Nanobody variants against a bacterial plasmid maintenance system killer protein

An aspartate, set among leucines and tyrosines on a helical face, marked the site on this target, a bacterial plasmid maintenance system killer protein. Nearby ran the target's N-terminal loop. The binder was a 123-residue nanobody, and residues are numbered sequentially along each chain, not by an antibody scheme. All structures and outcomes came from computation, not experiment.

Target sequence: MILSFKDKETESFYHSGKSKVFPQEIQKRALLKLDALSYATNTKDLKAPPSNHLEKLSGNLQGFYNILINAKYRIIFKFDTNAYEVSILDYH

Starting nanobody: AVQLQASGGGFVQPGGSLRLSCAASGFTSSIIIMGWFRQAPGKEREFVSAIRWSGGYTYYADSVKGRFTISRDNSKNTVYLQMNSLRAEDTATYYCAANAPDRSEGYLYAQYWGQGTQVTVSS

Folding the sequences together gives this model.
């Protein structure tokens, strides 16, 4: 499950299912992936579907995983049994 | 206190149907999402299905897609799981769970669990 968020925009989006900040075209897919993250009990649950491209990050985001929403957006999070410090980011 | 009351389990033959119910009470904040997990003896608990409160989006594990349907009663904080075409591998204890804000634990979100209801599919 998700215990916490890294930013208020992602939290508000998860809570309400709507955002004025994130592009409307990604919101359904983003919400589906956040909800899937909330059911995950192990990181291997997030390897399916393969389009998630589950990866461990490095550098300034060391300790985070990411899963892709699309070509431009991803969800980053830490994970131990639950997800925490969850955020939707623009991909670079 | 927060309570989730699951009911509707039973014995059924392969191909049969059952309907599970889960009633939530004692929540001081809005439920985000509510659904079902199951655990067979000697196996890890696994996700079955869920419904998001806002927007009504539904989610299903691949193993139950097309056979199970989740729905809710908005006025009662209650979810239902209609289980059709039951198979022996669906035999498990089914647990209701709900995600909601929980300010008592700092960062804010918790998953609450009900007691299980047994579903047994056998000839």
């Amino acid at each position: 499950m998700i215990l916490s968020f890294k930013d208020k925009e992602t939290e508000s989006f998860y809570h309400s299912g709507k955002s004025k900040v994130f592009p409307q075209e990604i919101q359904k897919r983003a919400l589906l992936k956040l909800d899937a993250l909330s059911y995950a009990t192990n990181t291997k649950d997030l390897k399916a579907p393969p389009s998630n491209h589950l990866e461990k990050l490095s550098g300034n985001l060391q300790g985070f995983y990411n899963i892709l929403i699309n070509a431009k957006y991803r969800i980053i999070f830490k994970f131990d049994t639950n997800a925490y410090e969850v955020s939707i980011l623009d991909y670079h | 206190a927060v309570q989730l009351q699951a009911s509707g389990g039973g014995f059924v033959q392969p191909g049969g149907s059952l309907r599970l119910s889960c009633a939530a009470s004692g929540f001081t904040s809005s439920i985000i999402i509510m659904g079902w997990f199951r655990q067979a003896p000697g196996k890890e608990r696994e996700f079955v299905s869920a419904i998001r409160w806002s927007g009504g989006y539904t989610y299903y594990a691949d193993s139950v897609k097309g056979r199970f349907t989740i729905s809710r009663d908005n006025s009662k904080n209650t979810v239902y799981l209609q289980m059709n075409s039951l198979r022996a591998e669906d035999t498990a204890t089914y647990y209701c769970a709900a995600n909601a804000p929980d300010r008592s634990e700092g960062y804010l979100y918790a998953q609450y669990w009900g007691q299980g209801t047994q579903v047994t599919v056998s000839s």

In the starting model, the nanobody's CDR2 lay across the target helix carrying Leu31, Leu32 and Asp35, while framework residues Phe37 and Phe47 met target Tyr39. CDR1 reached target Tyr14 and His15, and CDR3 ran along the N-terminal loop. Each variant was made from, and compared with, the best design so far, the incumbent.

1. R52G removed a CDR2 arginine that formed a salt bridge with target Asp35, hydrogen-bonded to the Tyr14 backbone and rested against Tyr14 and Leu31. The predicted interface was far worse than the incumbent's. No reliable pose emerged, but glycine presumably left the aspartate without its counter-charge and opened a gap beside it.

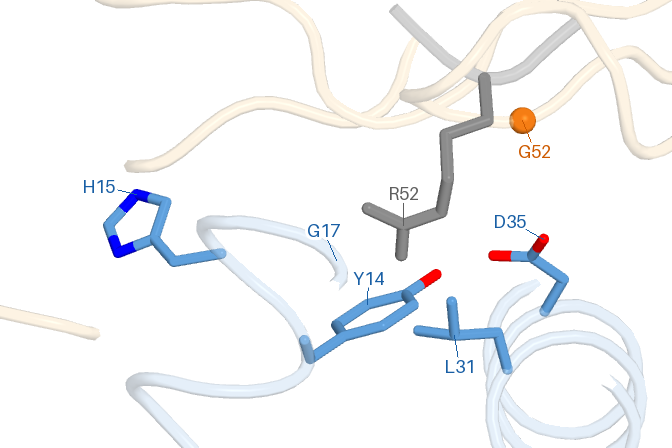
R52G, with the old side chain gray, the new residue orange, and target Tyr14, Leu31 and Asp35 blue. The close-ups each come from a single predicted structure, whose polar contacts are dashed; only those that persist from model to model count as bonds in the text.

2. Y107F took the hydroxyl off a CDR3 tyrosine that leaned on target Leu3. Modelled recognition of the target was poorer than in the incumbent. The variant could not be placed with confidence, and since the hydroxyl had shown no hydrogen bond to the target, the contacts did not explain the loss.

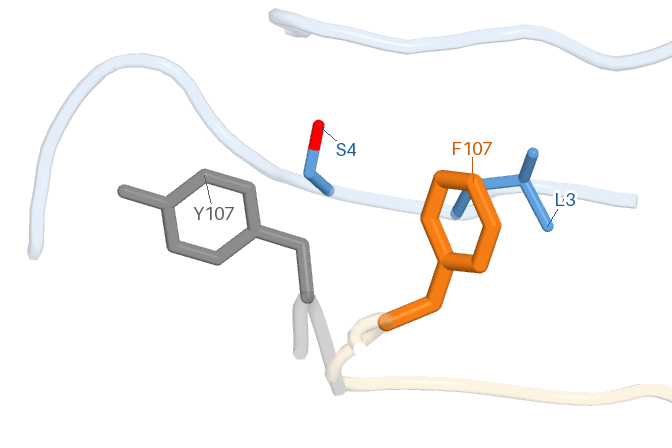
Y107F beside target Leu3 and Ser4.

3. P101T replaced a CDR3 proline that only grazed target His15. The variant was expected to bind less tightly than the incumbent. Threonine made fuller contact with His15, but binder Tyr109 traded target Leu3, Phe5 and its hydrogen bond to Glu11 for Met1 and Ile2. The proline's rigid ring may have helped set the loop's shape.

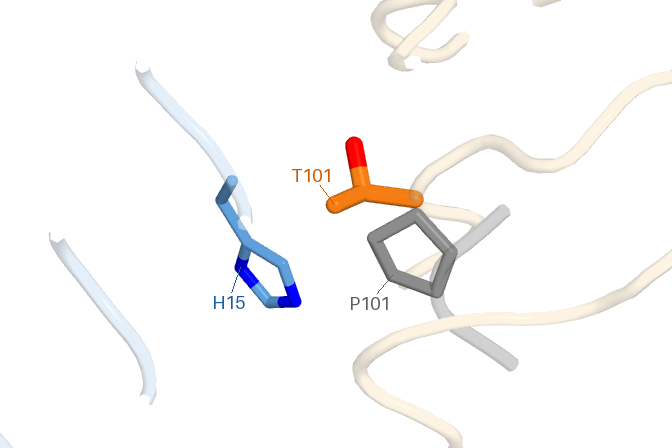
P101T beside target His15.

4. Q111W put a tryptophan in CDR3 where glutamine had touched only target Met1. The computed effect on binding was positive, and this variant became the incumbent. Trp111 kept Met1, reached target Ser38 and Tyr39, and hydrogen-bonded to the Ser38 backbone. Binder Leu108 also gained contact with target Leu3, while binder Tyr109 lost Leu3 and its bond to Glu11. The broad indole probably helped by spanning the target's N-terminus and helix.

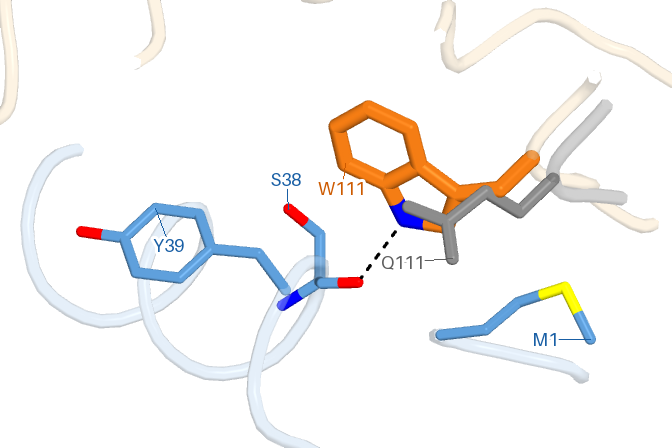
Q111W with target Met1, Ser38 and Tyr39.

5. Y59R exchanged a CDR2 tyrosine that lay against target Leu32 and Asp35 and hydrogen-bonded to the latter. Against the incumbent, the predicted binding outcome was roughly a wash, and the substitution was not kept. Arginine settled against target Ala36 and Tyr39 without pairing with Asp35, so the new packing may have just offset what was lost.

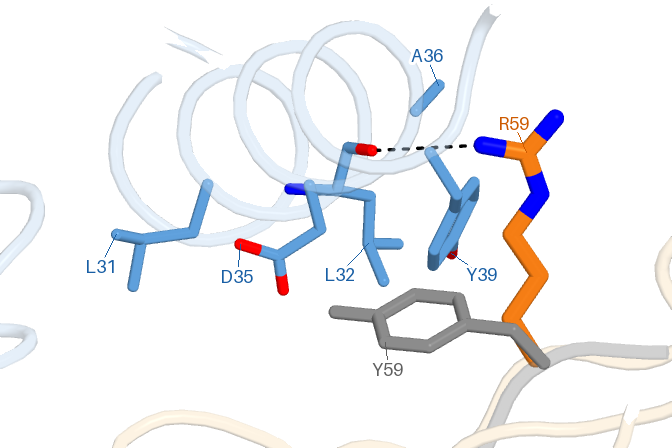
Y59R with target Leu32, Asp35, Ala36 and Tyr39.

6. R52H put histidine in place of the CDR2 arginine that linked target Asp35 to the Tyr14 backbone and touched Leu31. It greatly weakened predicted binding, and no trustworthy pose was found. Histidine, shorter and mostly neutral, could probably supply neither the reach nor the charge.

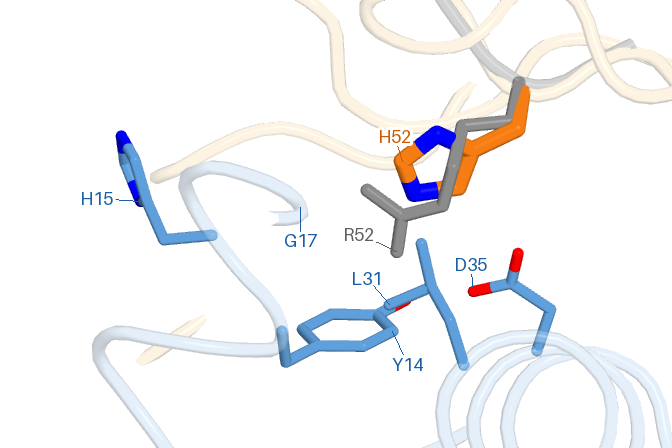
R52H, laid onto the earlier design's pose, with target Tyr14, Leu31 and Asp35.

7. N99W introduced tryptophan at a CDR3 asparagine that hydrogen-bonded to target Tyr14. The computed interface fell far below the incumbent's. With no dependable pose to inspect, the likeliest reading was that the indole sacrificed the bond and may also have crowded the site.

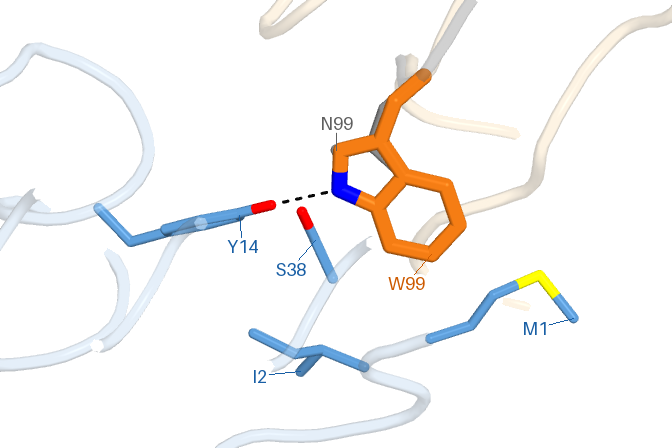
N99W with target Met1, Ile2, Tyr14 and Ser38.

8. I32L moved the branch point of a CDR1 side chain that sat against target Tyr14 and His15. Recognition was predicted to be poorer than in the incumbent. Leucine touched the same residues, so the contacts offered no explanation, though the β-branched isoleucine may simply have fitted better.

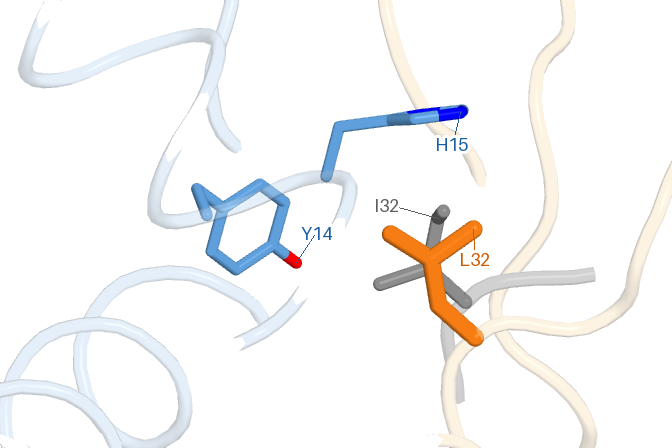
I32L beside target Tyr14 and His15.

9. N99L swapped the CDR3 asparagine bonded to target Tyr14 for a nonpolar residue of similar size. The variant was expected to bind far less tightly than the incumbent, and its placement was uncertain. Since leucine and tryptophan both fared so badly, loss of the polar amide seemed a better explanation than bulk alone.

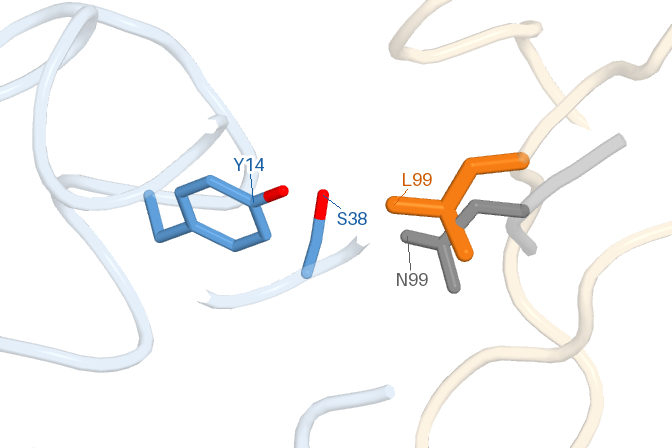
N99L with target Tyr14 and Ser38.

10. Y109D placed aspartate at a CDR3 tyrosine that nestled among target Phe5, Tyr14 and His15 and hydrogen-bonded to His15. The computed effect on binding was strongly negative. Aspartate contacted target Met1, Ile2 and Tyr14, with hydrogen bonds to Tyr14 and the Ile2 backbone. These apparently could not repay the loss of aromatic packing, and a carboxylate near target Glu11 may have added repulsion.

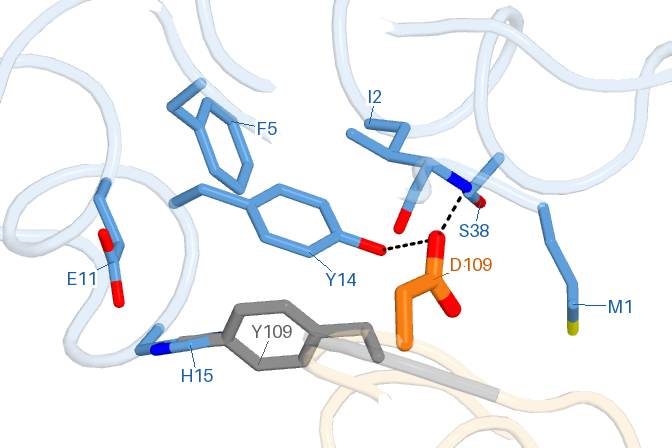
Y109D with target Met1, Ile2, Phe5, Glu11, Tyr14 and His15.

11. R52Y set a tyrosine where the CDR2 arginine engaged target Asp35, Leu31 and the Tyr14 backbone. The predicted result was a large loss of binding relative to the incumbent, without a credible pose. Taken with glycine and histidine, this suggested that neither bulk nor a hydrogen-bond donor could stand in for a long, positively charged side chain.

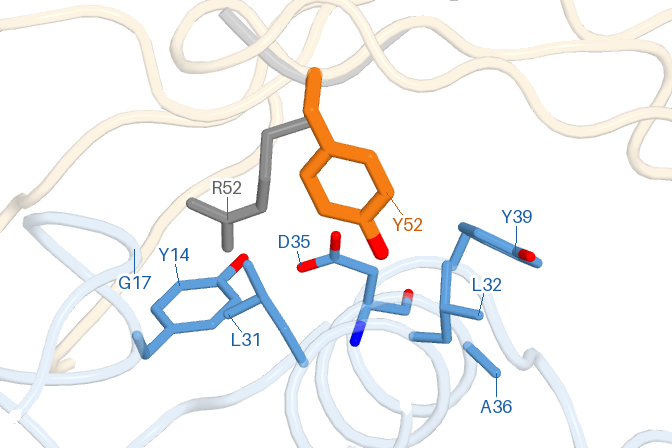
R52Y, laid onto the earlier design's pose, with target Tyr14, Leu31, Asp35 and Tyr39.

12. L108G removed a CDR3 side chain that rested on target Leu3 and Ser4. It strengthened modelled binding and was carried forward with Q111W. Gly108 made a main-chain hydrogen bond to the backbone of target Leu3. Glycine's small size and conformational freedom probably let the two backbones approach each other.

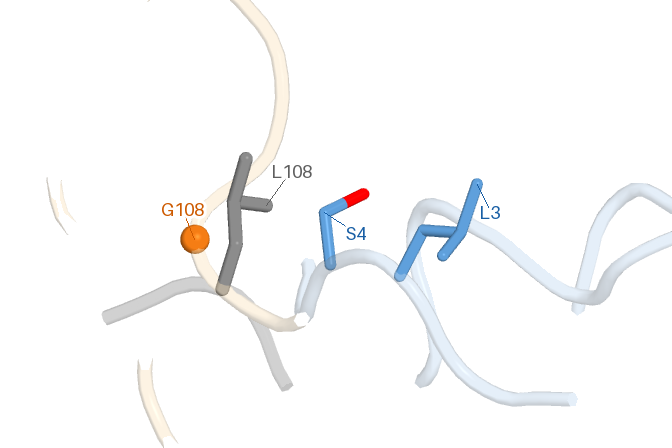
L108G beside target Leu3 and Ser4.

13. Y59R was made again on the new incumbent, where the CDR2 tyrosine touched target Leu32, Asp35 and Tyr39 and hydrogen-bonded to Asp35. The predicted interface was worse than the incumbent's. Arginine managed only a hydrogen bond to Tyr39, without the packing that may have compensated earlier. The effect of this substitution thus seemed to depend on its background.

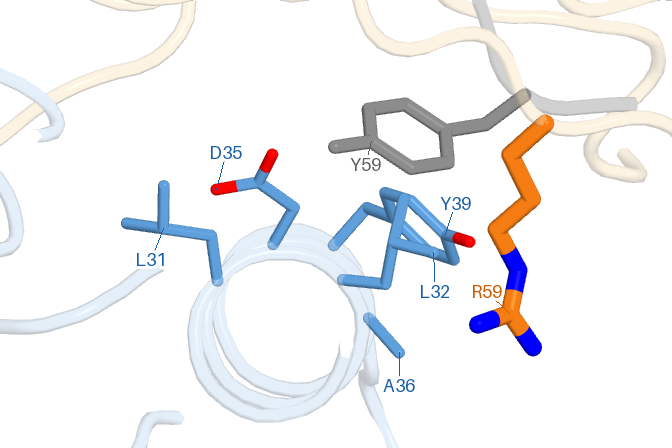
Y59R with target Leu31, Leu32, Asp35, Ala36 and Tyr39.

14. S54L replaced a CDR2 serine that hydrogen-bonded to the backbone of target Ser16. Computed recognition was poorer than in the incumbent. Leucine lay against Ser16 without the bond, and binder Tyr109 lost its packing against target His15. Nonpolar contact was probably a poor trade for a hydroxyl facing the target's main chain.

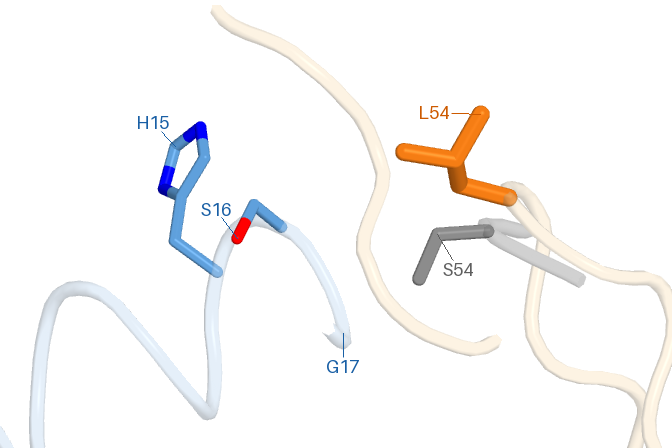
S54L with target His15, Ser16 and Gly17.

15. A110T enlarged a CDR3 alanine that had no persistent contact with the target. The variant was expected to bind more tightly, and it became the incumbent. Thr110 merely brushed target Met1, while binder Pro101 now packed against target His15. The benefit may have been indirect, through the loop's conformation, as the threonine's own contact hardly accounted for it.

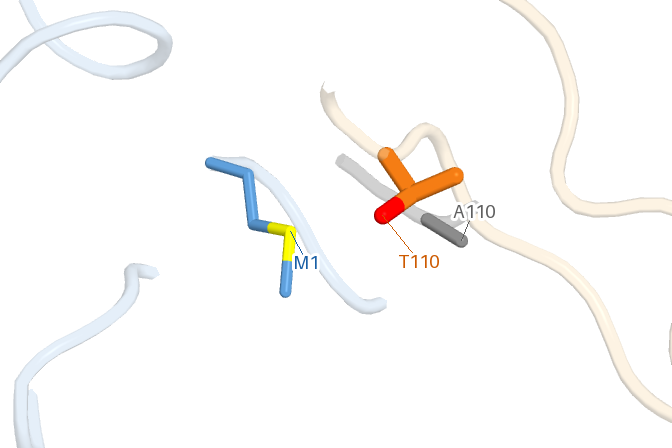
A110T beside target Met1.

16. S54T added a methyl group to the CDR2 serine bonded to the backbone of target Ser16. The computed effect on binding was about flat, and serine stayed. Threonine kept the hydrogen bond and added packing against Ser16. Alongside the leucine result, this suggested that the hydroxyl mattered and extra contact counted for little.

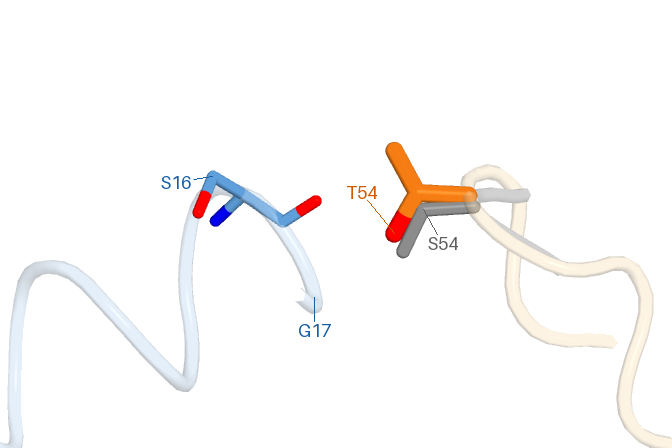
S54T beside target Ser16 and Gly17.

The best design overall combined Q111W, L108G and A110T, all in CDR3. It was predicted to bind far better than the starting nanobody, and its interface was modelled with confidence.

Final nanobody: AVQLQASGGGFVQPGGSLRLSCAASGFTSSIIIMGWFRQAPGKEREFVSAIRWSGGYTYYADSVKGRFTISRDNSKNTVYLQMNSLRAEDTATYYCAANAPDRSEGYGYTWYWGQGTQVTVSS

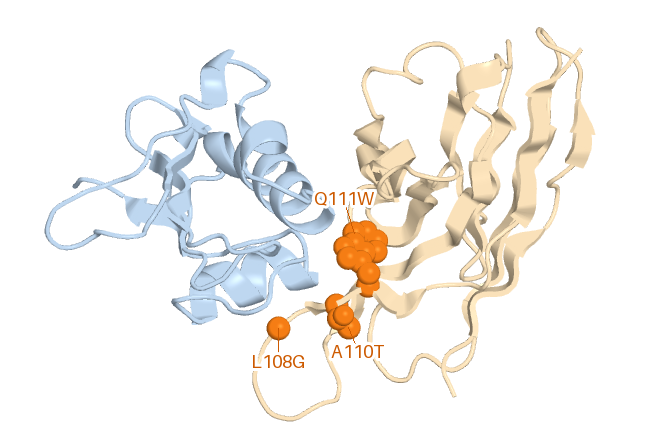
The whole final complex, with the target pale blue, the binder pale orange and the side chains that differ from the start as orange spheres.

The predictions favored a binder that placed specific polar groups within aromatic and aliphatic packing. They depended most on Arg52, long and cationic, for target Asp35 and the Tyr14 backbone; on the small amide of Asn99 for target Tyr14; and on the ring of Tyr109 against target Phe5, Tyr14 and His15. Around these they favored a small hydroxyl residue at binder position 54 for the target's Ser16 backbone, Tyr59 over target Leu32 and Asp35, and Ile32 against target Tyr14 and His15. Binder Ile33, Phe37, Phe47 and Tyr57 supplied further packing but were never varied.

Along the target's N-terminal loop, the predictions favored a CDR3 with Gly108 for backbone pairing, Thr110, and a large aromatic, Trp111, reaching from target Met1 to Ser38 and Tyr39. They argued against uncharged replacements at binder position 52, hydrophobic ones at 54 or 99 and an acid at 109, and against giving up Pro101 or the Tyr107 hydroxyl merely because they seemed to touch so little.